Target, a thioredoxin domain-containing protein from Agaricomycetes (possibly one domain of it): MLGPVCVGSDLPIKVPVKEEAPDQEFKFETLTGKNVIIGVPGAFTGTCTRQIPGYVELYEKFKEKGVKDIYVVAVNDVFVMKAWKDSFGPNAAPLRFIADDKGAFTGALGLLFDASARLGSPRSKRHVLITQDTTVEQVIVEQVASELTVTAADKVLAFV

Starting nanobody (VHH), numbered sequentially along the chain: QVQLVETGGGSVQAGDSLTLSCAASERSDNILIVGWYRQVPGKEREPVAALGMLTGTTNYADSVEGRFTISRDNAKNTMYLRMSSLKPEDTAVYYCAALVLRDDDDARLYWGQGTQVTVSS

Predicted structure:
């Protein structure tokens, strides 16, 4: 299952990731409905931290267009992801923050890039997937991971 | 560097009101979110209220919604938490915090030193 994700691909639904706590595994295998999955290079980085408030603010607009859940996925440990979620305030993060701590979920999508000079390891390219159930229906990828253009919330809202 | 100083804490009775203030040492256009957090000894610090600096959007923890109001005075570079109908479970150290963009690859959460709020029944 190596190679870039494309429209029509299934998510890597059996790859475990973590949410909230290190003993709380999550797999996308039960995903239903229309969902937005945001991949980012790293929690607490500048561009990533600038990107997320738009999704919080536009969350109800996404729901009005039929989006069930919005996920933020990064190659970070779950403690960092939890702290980052909380930094956006209470109830300001109806978004689900997912730690792809081994990079296996992002790797199975073919969306890792070498960020070792700045971040010490491979990280996720900045991307957004729009899914129906577990099937990918849109793939939106920044050409430069440090840029916030096509993956900004207002831009993605137009594709939902 | 942003330095944050809380004032206005103290001891009050259940049902009373109290307003906390948080003064920032300097203006910064890179502050994305300001907020209030609280910590009961032995527990993790939890977010209570937040204000988005770009849009003015506010949000509150369910336990305080309708009772607490976050606001800001841009001219004085000061943020406030007006707490009304206080309950003993609101007893905690209250911290103001700012989530600041330092550059495209660095964001940082700055904290004040905290102010004690004690609510007696």

All structures were computed, and the effect of each sequence change was inferred from the predicted interface rather than measured.

## Variant 1: positions 33 and 101

Introducing isoleucine 33 to valine and leucine 101 to isoleucine into the binder gave an improvement in predicted binding. In CDR1, Ile33 had rested against target Phe88, whereas the shorter Val33 only grazed Ser87 and Phe88. In CDR3, Ile101 kept the leucine's contacts with target Gly46 and Arg50 and also reached Thr49, while binder Leu32 newly met target Pro53. The altered hydrophobic shapes may have seated the loops better, although neither replacement could be credited alone. This variant became the parent sequence.

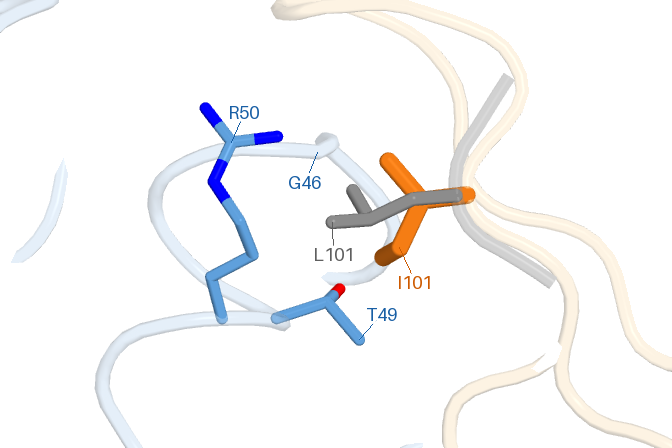
Binder leucine 101 to isoleucine beside target Gly46, Thr49 and Arg50, with the old side chain gray, the new one orange and target residues blue. Throughout, dashed lines are the polar contacts of just the one model drawn; the text goes by what most predictions agree on, which may be fewer bonds.

## Variant 2: positions 55, 59 and 99

According to the model, threonine 55 to lysine, asparagine 59 to serine and leucine 99 to phenylalanine together likely diminished binding greatly. In the parent's CDR2, Thr55 hydrogen-bonded to target Glu57, and Asn59 lay against Pro90 and bonded to the Asn91 backbone. In CDR3, Leu99 nestled against target Thr49, Ser87 and Phe88. The variant could not be placed reliably, so its contacts were unknown. Crowding at position 99 and lost hydrogen bonds were both plausible causes.

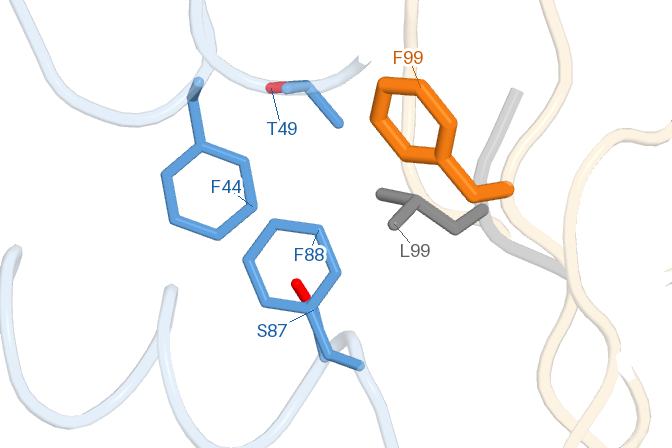
Binder leucine 99 to phenylalanine, overlaid on the parent's pose, with target Phe44, Thr49, Ser87 and Phe88.

## Variant 3: position 99

Leucine 99 to asparagine was expected to weaken binding severely. No dependable binding mode emerged. Asparagine is close to leucine in size but polar, which suggested that the patch around target Thr49, Ser87 and Phe88 favored a nonpolar partner. Burying an amide is costly unless hydrogen bonds replace those it made with water.

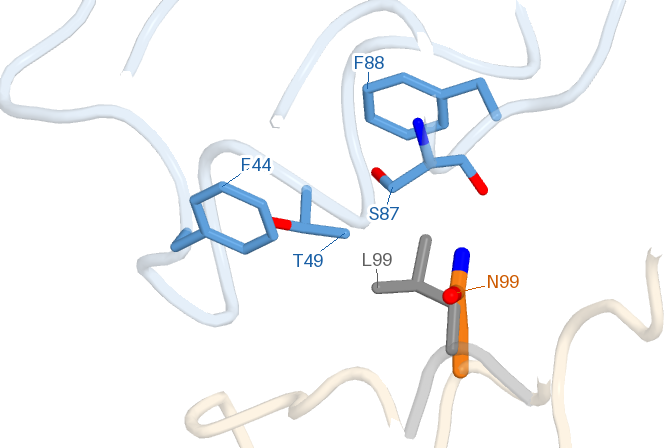
Binder leucine 99 to asparagine, overlaid on the parent's pose, with target Phe44, Thr49, Ser87 and Phe88.

## Variant 4: positions 99, 103 and 105

For leucine 99 to tyrosine, aspartate 103 to glutamate and aspartate 105 to glycine, the overall prediction was much poorer binding. The variant's position on the target was uncertain. Asp103 had only brushed target Gly46, but Asp105 had formed a salt bridge with target Arg118, which glycine cannot make. Tyrosine may also have been too bulky for the space Leu99 occupied. These effects could not be separated.

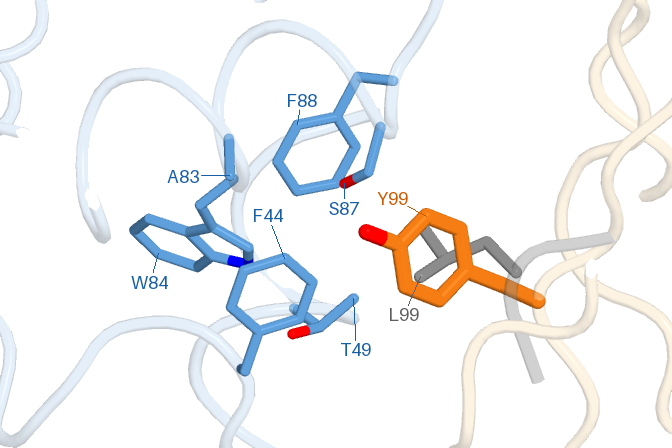
Binder leucine 99 to tyrosine, overlaid on the parent's pose, with target Phe44, Thr49, Ala83, Trp84, Ser87 and Phe88.

## Variant 5: positions 104 and 106

Following aspartate 104 to tyrosine and aspartate 106 to phenylalanine, the binder was predicted to hold the target far less tightly. Asp104 had made backbone-to-backbone hydrogen bonds with target Gly46 and Thr47 and a salt bridge with Arg50. Asp106 had skimmed target Phe44, Thr45 and Gly46. The model found no convincing complex, perhaps because the aromatic rings removed the charge pairing or distorted this stretch of CDR3.

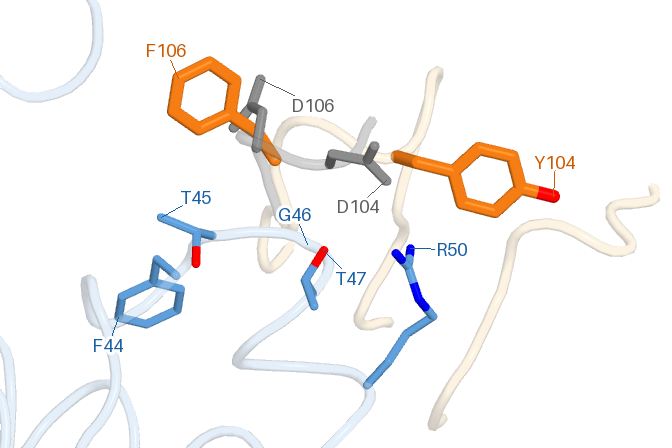
Binder aspartate 104 to tyrosine and aspartate 106 to phenylalanine, overlaid on the parent's pose, with target Phe44, Thr45, Gly46, Thr47 and Arg50.

## Variant 6: position 52

The binder was changed by glycine 52 to tyrosine, and a large enhancement of predicted binding followed. Gly52, in CDR2, had made no consistent contact. Tyr52 lay against target Pro53, Val56, Glu57 and Phe88 and hydrogen-bonded to the Phe88 backbone, while binder Asn59 gained a hydrogen bond to target Asn91. The ring apparently covered an unused, largely nonpolar helical surface, with its hydroxyl well suited to the polar backbone. This variant became the parent sequence.

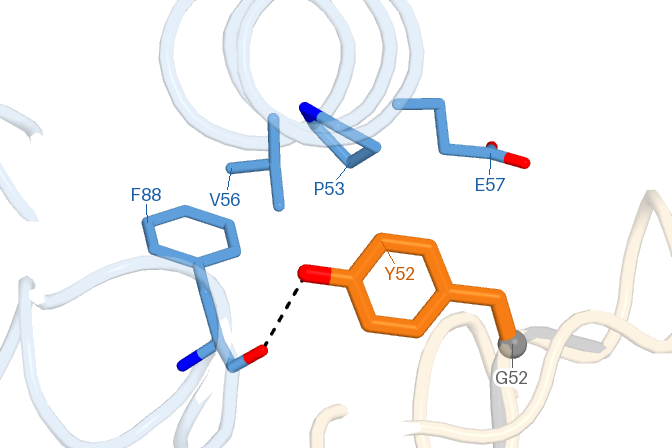
Binder glycine 52 to tyrosine, with target Pro53, Val56, Glu57 and Phe88.

## Variant 7: positions 103, 106 and 107

Introducing aspartate 103 to glutamine, aspartate 106 to proline and alanine 107 to leucine produced a steep decline in predicted binding. Both aspartates had touched the target only lightly, but Ala107 had sat against target Phe44 and Thr49, its backbone bonded to that of Phe44. The new arrangement was not reliably modelled. Leucine may have obstructed this close approach, or proline may have restricted the loop's shape.

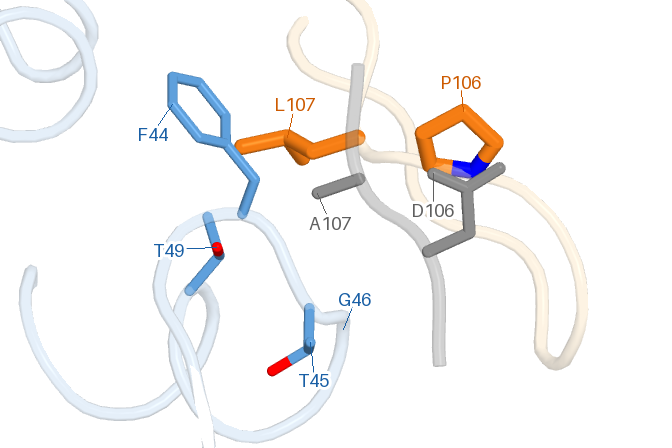
Binder alanine 107 to leucine and aspartate 106 to proline, with target Phe44, Thr45, Gly46 and Thr49.

## Variant 8: positions 52 and 109

The model indicated that tyrosine 52 to phenylalanine with leucine 109 to aspartate likely diminished binding sharply. No trustworthy pose was obtained. Phenylalanine retained the ring but lacked the hydroxyl presumed to bond with the target Phe88 backbone. Aspartate put a charge in CDR3 where Leu109 had leaned on target Ser87. Either could have been responsible, so the hydroxyl's importance remained unresolved.

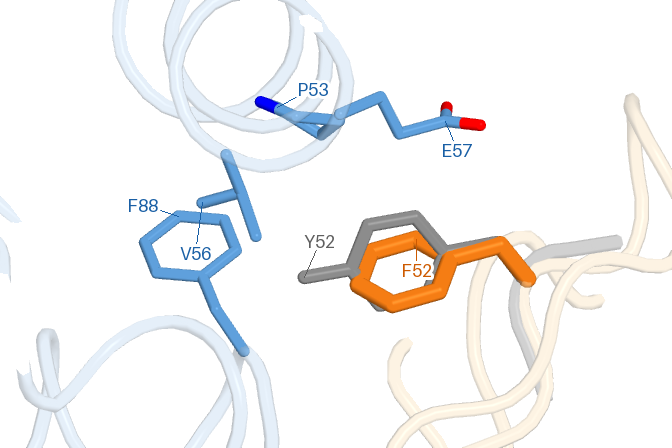
Binder tyrosine 52 to phenylalanine, overlaid on the parent's pose, with target Pro53, Val56, Glu57 and Phe88.

## Variant 9: position 107

Alanine 107 to glutamine was expected to weaken binding substantially. The variant had no well-defined placement on the target. Together with the leucine in variant 7, this single replacement suggested that the space beside target Phe44 and Thr49 suited a small side chain, which would let the backbones approach closely enough to hydrogen-bond.

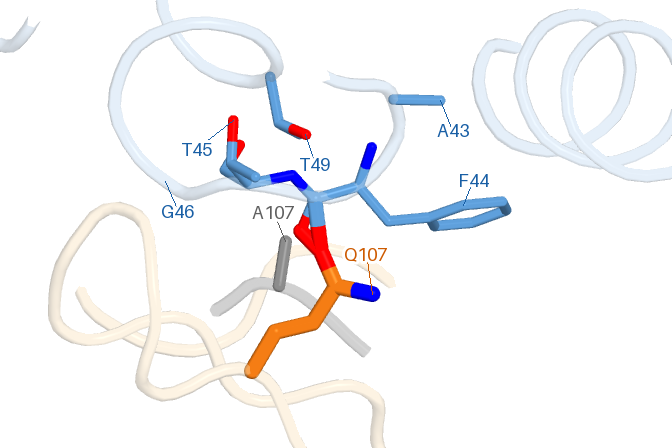
Binder alanine 107 to glutamine, with target Ala43, Phe44, Thr45, Gly46 and Thr49.

## Variant 10: position 106

The net result of aspartate 106 to leucine was much poorer predicted binding. Like the aspartate, Leu106 made only glancing contact near target Phe44 and Gly46. Elsewhere, binder Asp104 lost its backbone bond to target Gly46, and binder Tyr52 no longer packed against target Phe88. Binder Asn59 shifted its bond to the target Asn91 backbone, and binder Ala61 and Ile101 gained contact with target Pro90 and Arg50, respectively. Asp106 may therefore have mattered indirectly, by supporting the conformation of CDR3.

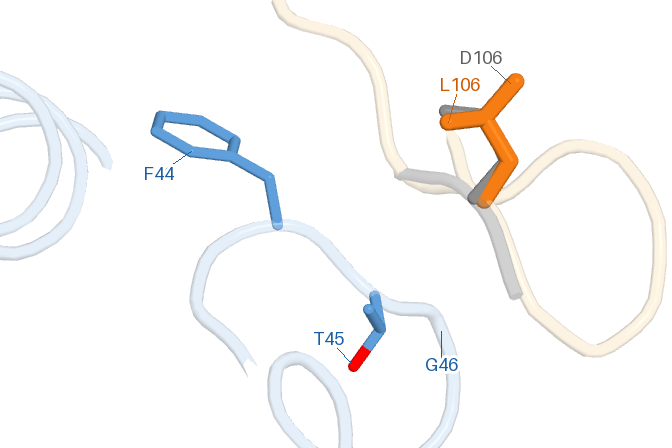
Binder aspartate 106 to leucine, with target Phe44, Thr45 and Gly46.

## Variant 11: positions 32, 59 and 99

After leucine 32 to phenylalanine, asparagine 59 to serine and leucine 99 to alanine, the binder was predicted to bind far less tightly. The complex could not be modelled with confidence. Leu32 had contacted target Thr49 and Pro53, Asn59 had bonded to target Asn91, and Leu99 had fitted against target Phe44, Thr49, Ser87 and Phe88. Alanine probably left that last site underfilled, although crowding by Phe32 or the shorter reach of Ser59 could also have contributed.

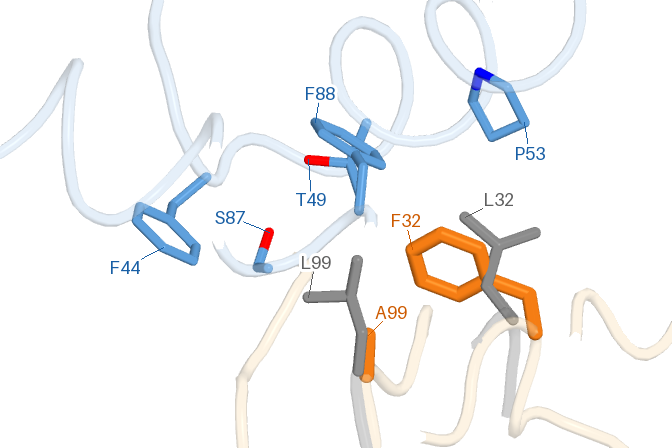
Binder leucine 99 to alanine and leucine 32 to phenylalanine, overlaid on the parent's pose, with target Phe44, Thr49, Pro53, Ser87 and Phe88.

## Variant 12: positions 59 and 99

The binder was altered by asparagine 59 to methionine and leucine 99 to glutamine, and the computed consequence was a major impairment of binding. Met59 lost the hydrogen bond to target Asn91 and merely brushed Val56, Phe88 and Pro90. Gln99 still met target Thr49 and formed a hydrogen bond to Ser87, but gave up the packing against Phe44 and Phe88. The new polar contact apparently did not offset the losses at these positions.

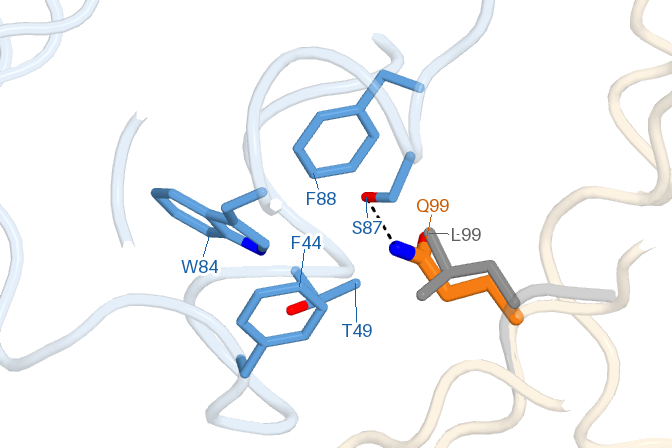
Binder leucine 99 to glutamine, with target Phe44, Thr49, Trp84, Ser87 and Phe88.

## Variant 13: positions 54, 57 and 103

Introducing leucine 54 to glutamate, threonine 57 to serine and aspartate 103 to serine yielded an improvement in predicted binding. Position 54, in CDR2, had no persistent target contact before or after. Nearby, Ser57 kept the threonine's hydrogen bond to target Glu57, with less packing. Ser103 formed a backbone-to-backbone bond with target Gly46, which Asp103 had only grazed.

Binder Asn59 also moved its bond to the target Asn91 backbone, and binder Ala61 and Ile101 gained contact with target Pro90 and Arg50, respectively. Those shifts had also appeared in variant 10, so the new Gly46 bond was the more plausible explanation, though no replacement was isolated. This variant became the parent sequence.

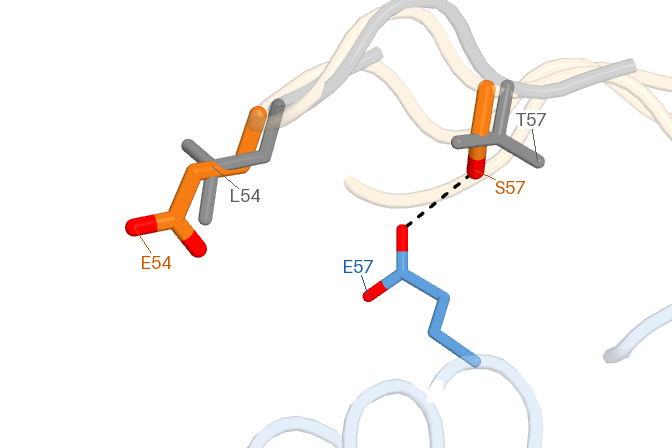
Binder threonine 57 to serine and leucine 54 to glutamate, with target Glu57.

## Variant 14: positions 52 and 101

By the model's estimate, tyrosine 52 to glycine with isoleucine 101 to leucine likely reduced binding greatly. Both restored starting residues. Leu101 still met target Gly46, Thr49 and Arg50, but Gly52 kept none of the tyrosine's contacts. Binder Leu32 also parted from target Pro53, and binder Ser57 and Ser103 lost their bonds to target Glu57 and Gly46, respectively. Given variant 6, removal of the tyrosine was probably the main cause.

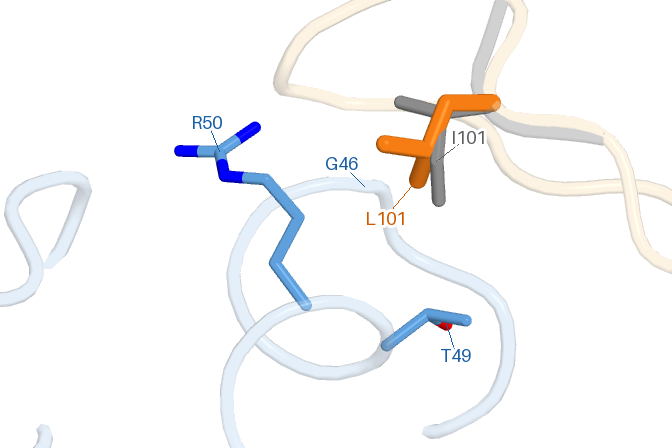
Binder isoleucine 101 to leucine, with target Gly46, Thr49 and Arg50.

## Variant 15: position 52

Tyrosine 52 to arginine was expected to weaken binding. Arg52 only skimmed target Pro53 and Glu57, forming no salt bridge with the latter and losing the contacts with Val56 and Phe88. Binder Ser57 also lost its bond to target Glu57. A flexible, charged side chain seemed a poor substitute for the ring, despite the nearby acid.

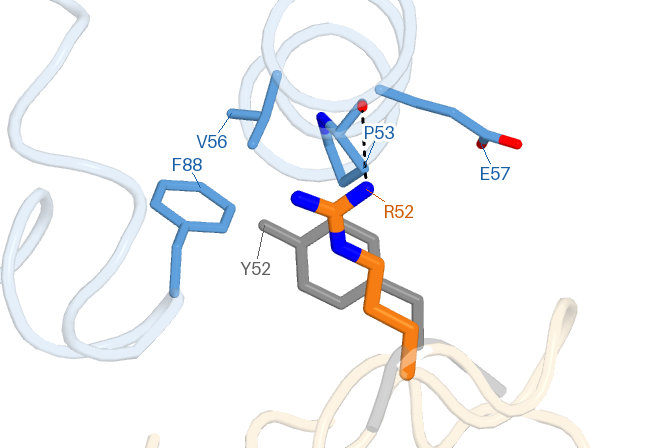
Binder tyrosine 52 to arginine, with target Pro53, Val56, Glu57 and Phe88.

## Final design and preferences of the target

Variant 13 was the best design overall, with a confidently modelled interface and much better predicted binding than the start. It carried Val33, Tyr52, Glu54, Ser57, Ile101 and Ser103.

Final sequence: QVQLVETGGGSVQAGDSLTLSCAASERSDNILVVGWYRQVPGKEREPVAALYMETGSTNYADSVEGRFTISRDNAKNTMYLRMSSLKPEDTAVYYCAALVIRSDDDARLYWGQGTQVTVSS

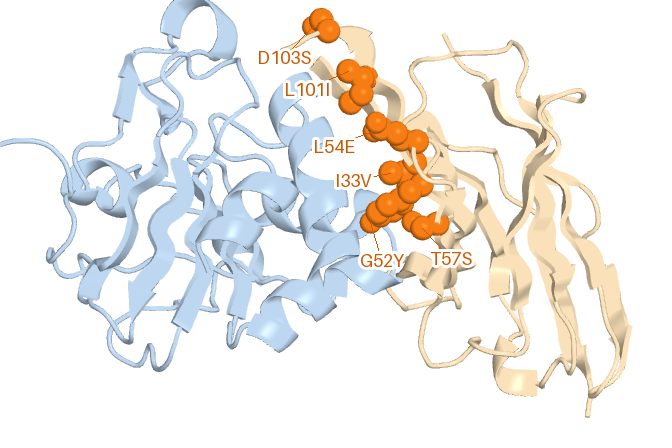
The whole final complex, with the target pale blue, the binder pale orange and side chains that differ from the start as orange spheres.

The predictions favored tyrosine at binder position 52, covering target Pro53, Val56, Glu57 and Phe88 and bonding to the Phe88 backbone. At binder position 99 they favored leucine, a medium-sized nonpolar side chain against target Phe44, Thr49, Ser87 and Phe88. Binder Leu32, Ile101 and Leu109 supplied further aliphatic packing, and framework Tyr37, Pro47 and Ala61 met target Asp86, Gly89 and Pro90.

The favored CDR3 paired its backbone with target Phe44, Gly46 and Thr47 through Ser103, Asp104 and a small Ala107, with Asp106 retained and Asp105 forming a salt bridge to target Arg118. In CDR2, short polar side chains at 55, 57 and 59 bonded to target Glu57 and Asn91.

Single replacements argued against glycine or arginine at binder position 52, asparagine at 99, leucine at 106 and glutamine at 107. Aromatic residues, alanine or glutamine at 99, aromatics at 104 and 106, and loss of the charge at 105 also appeared unfavorable, but were tested only alongside other replacements.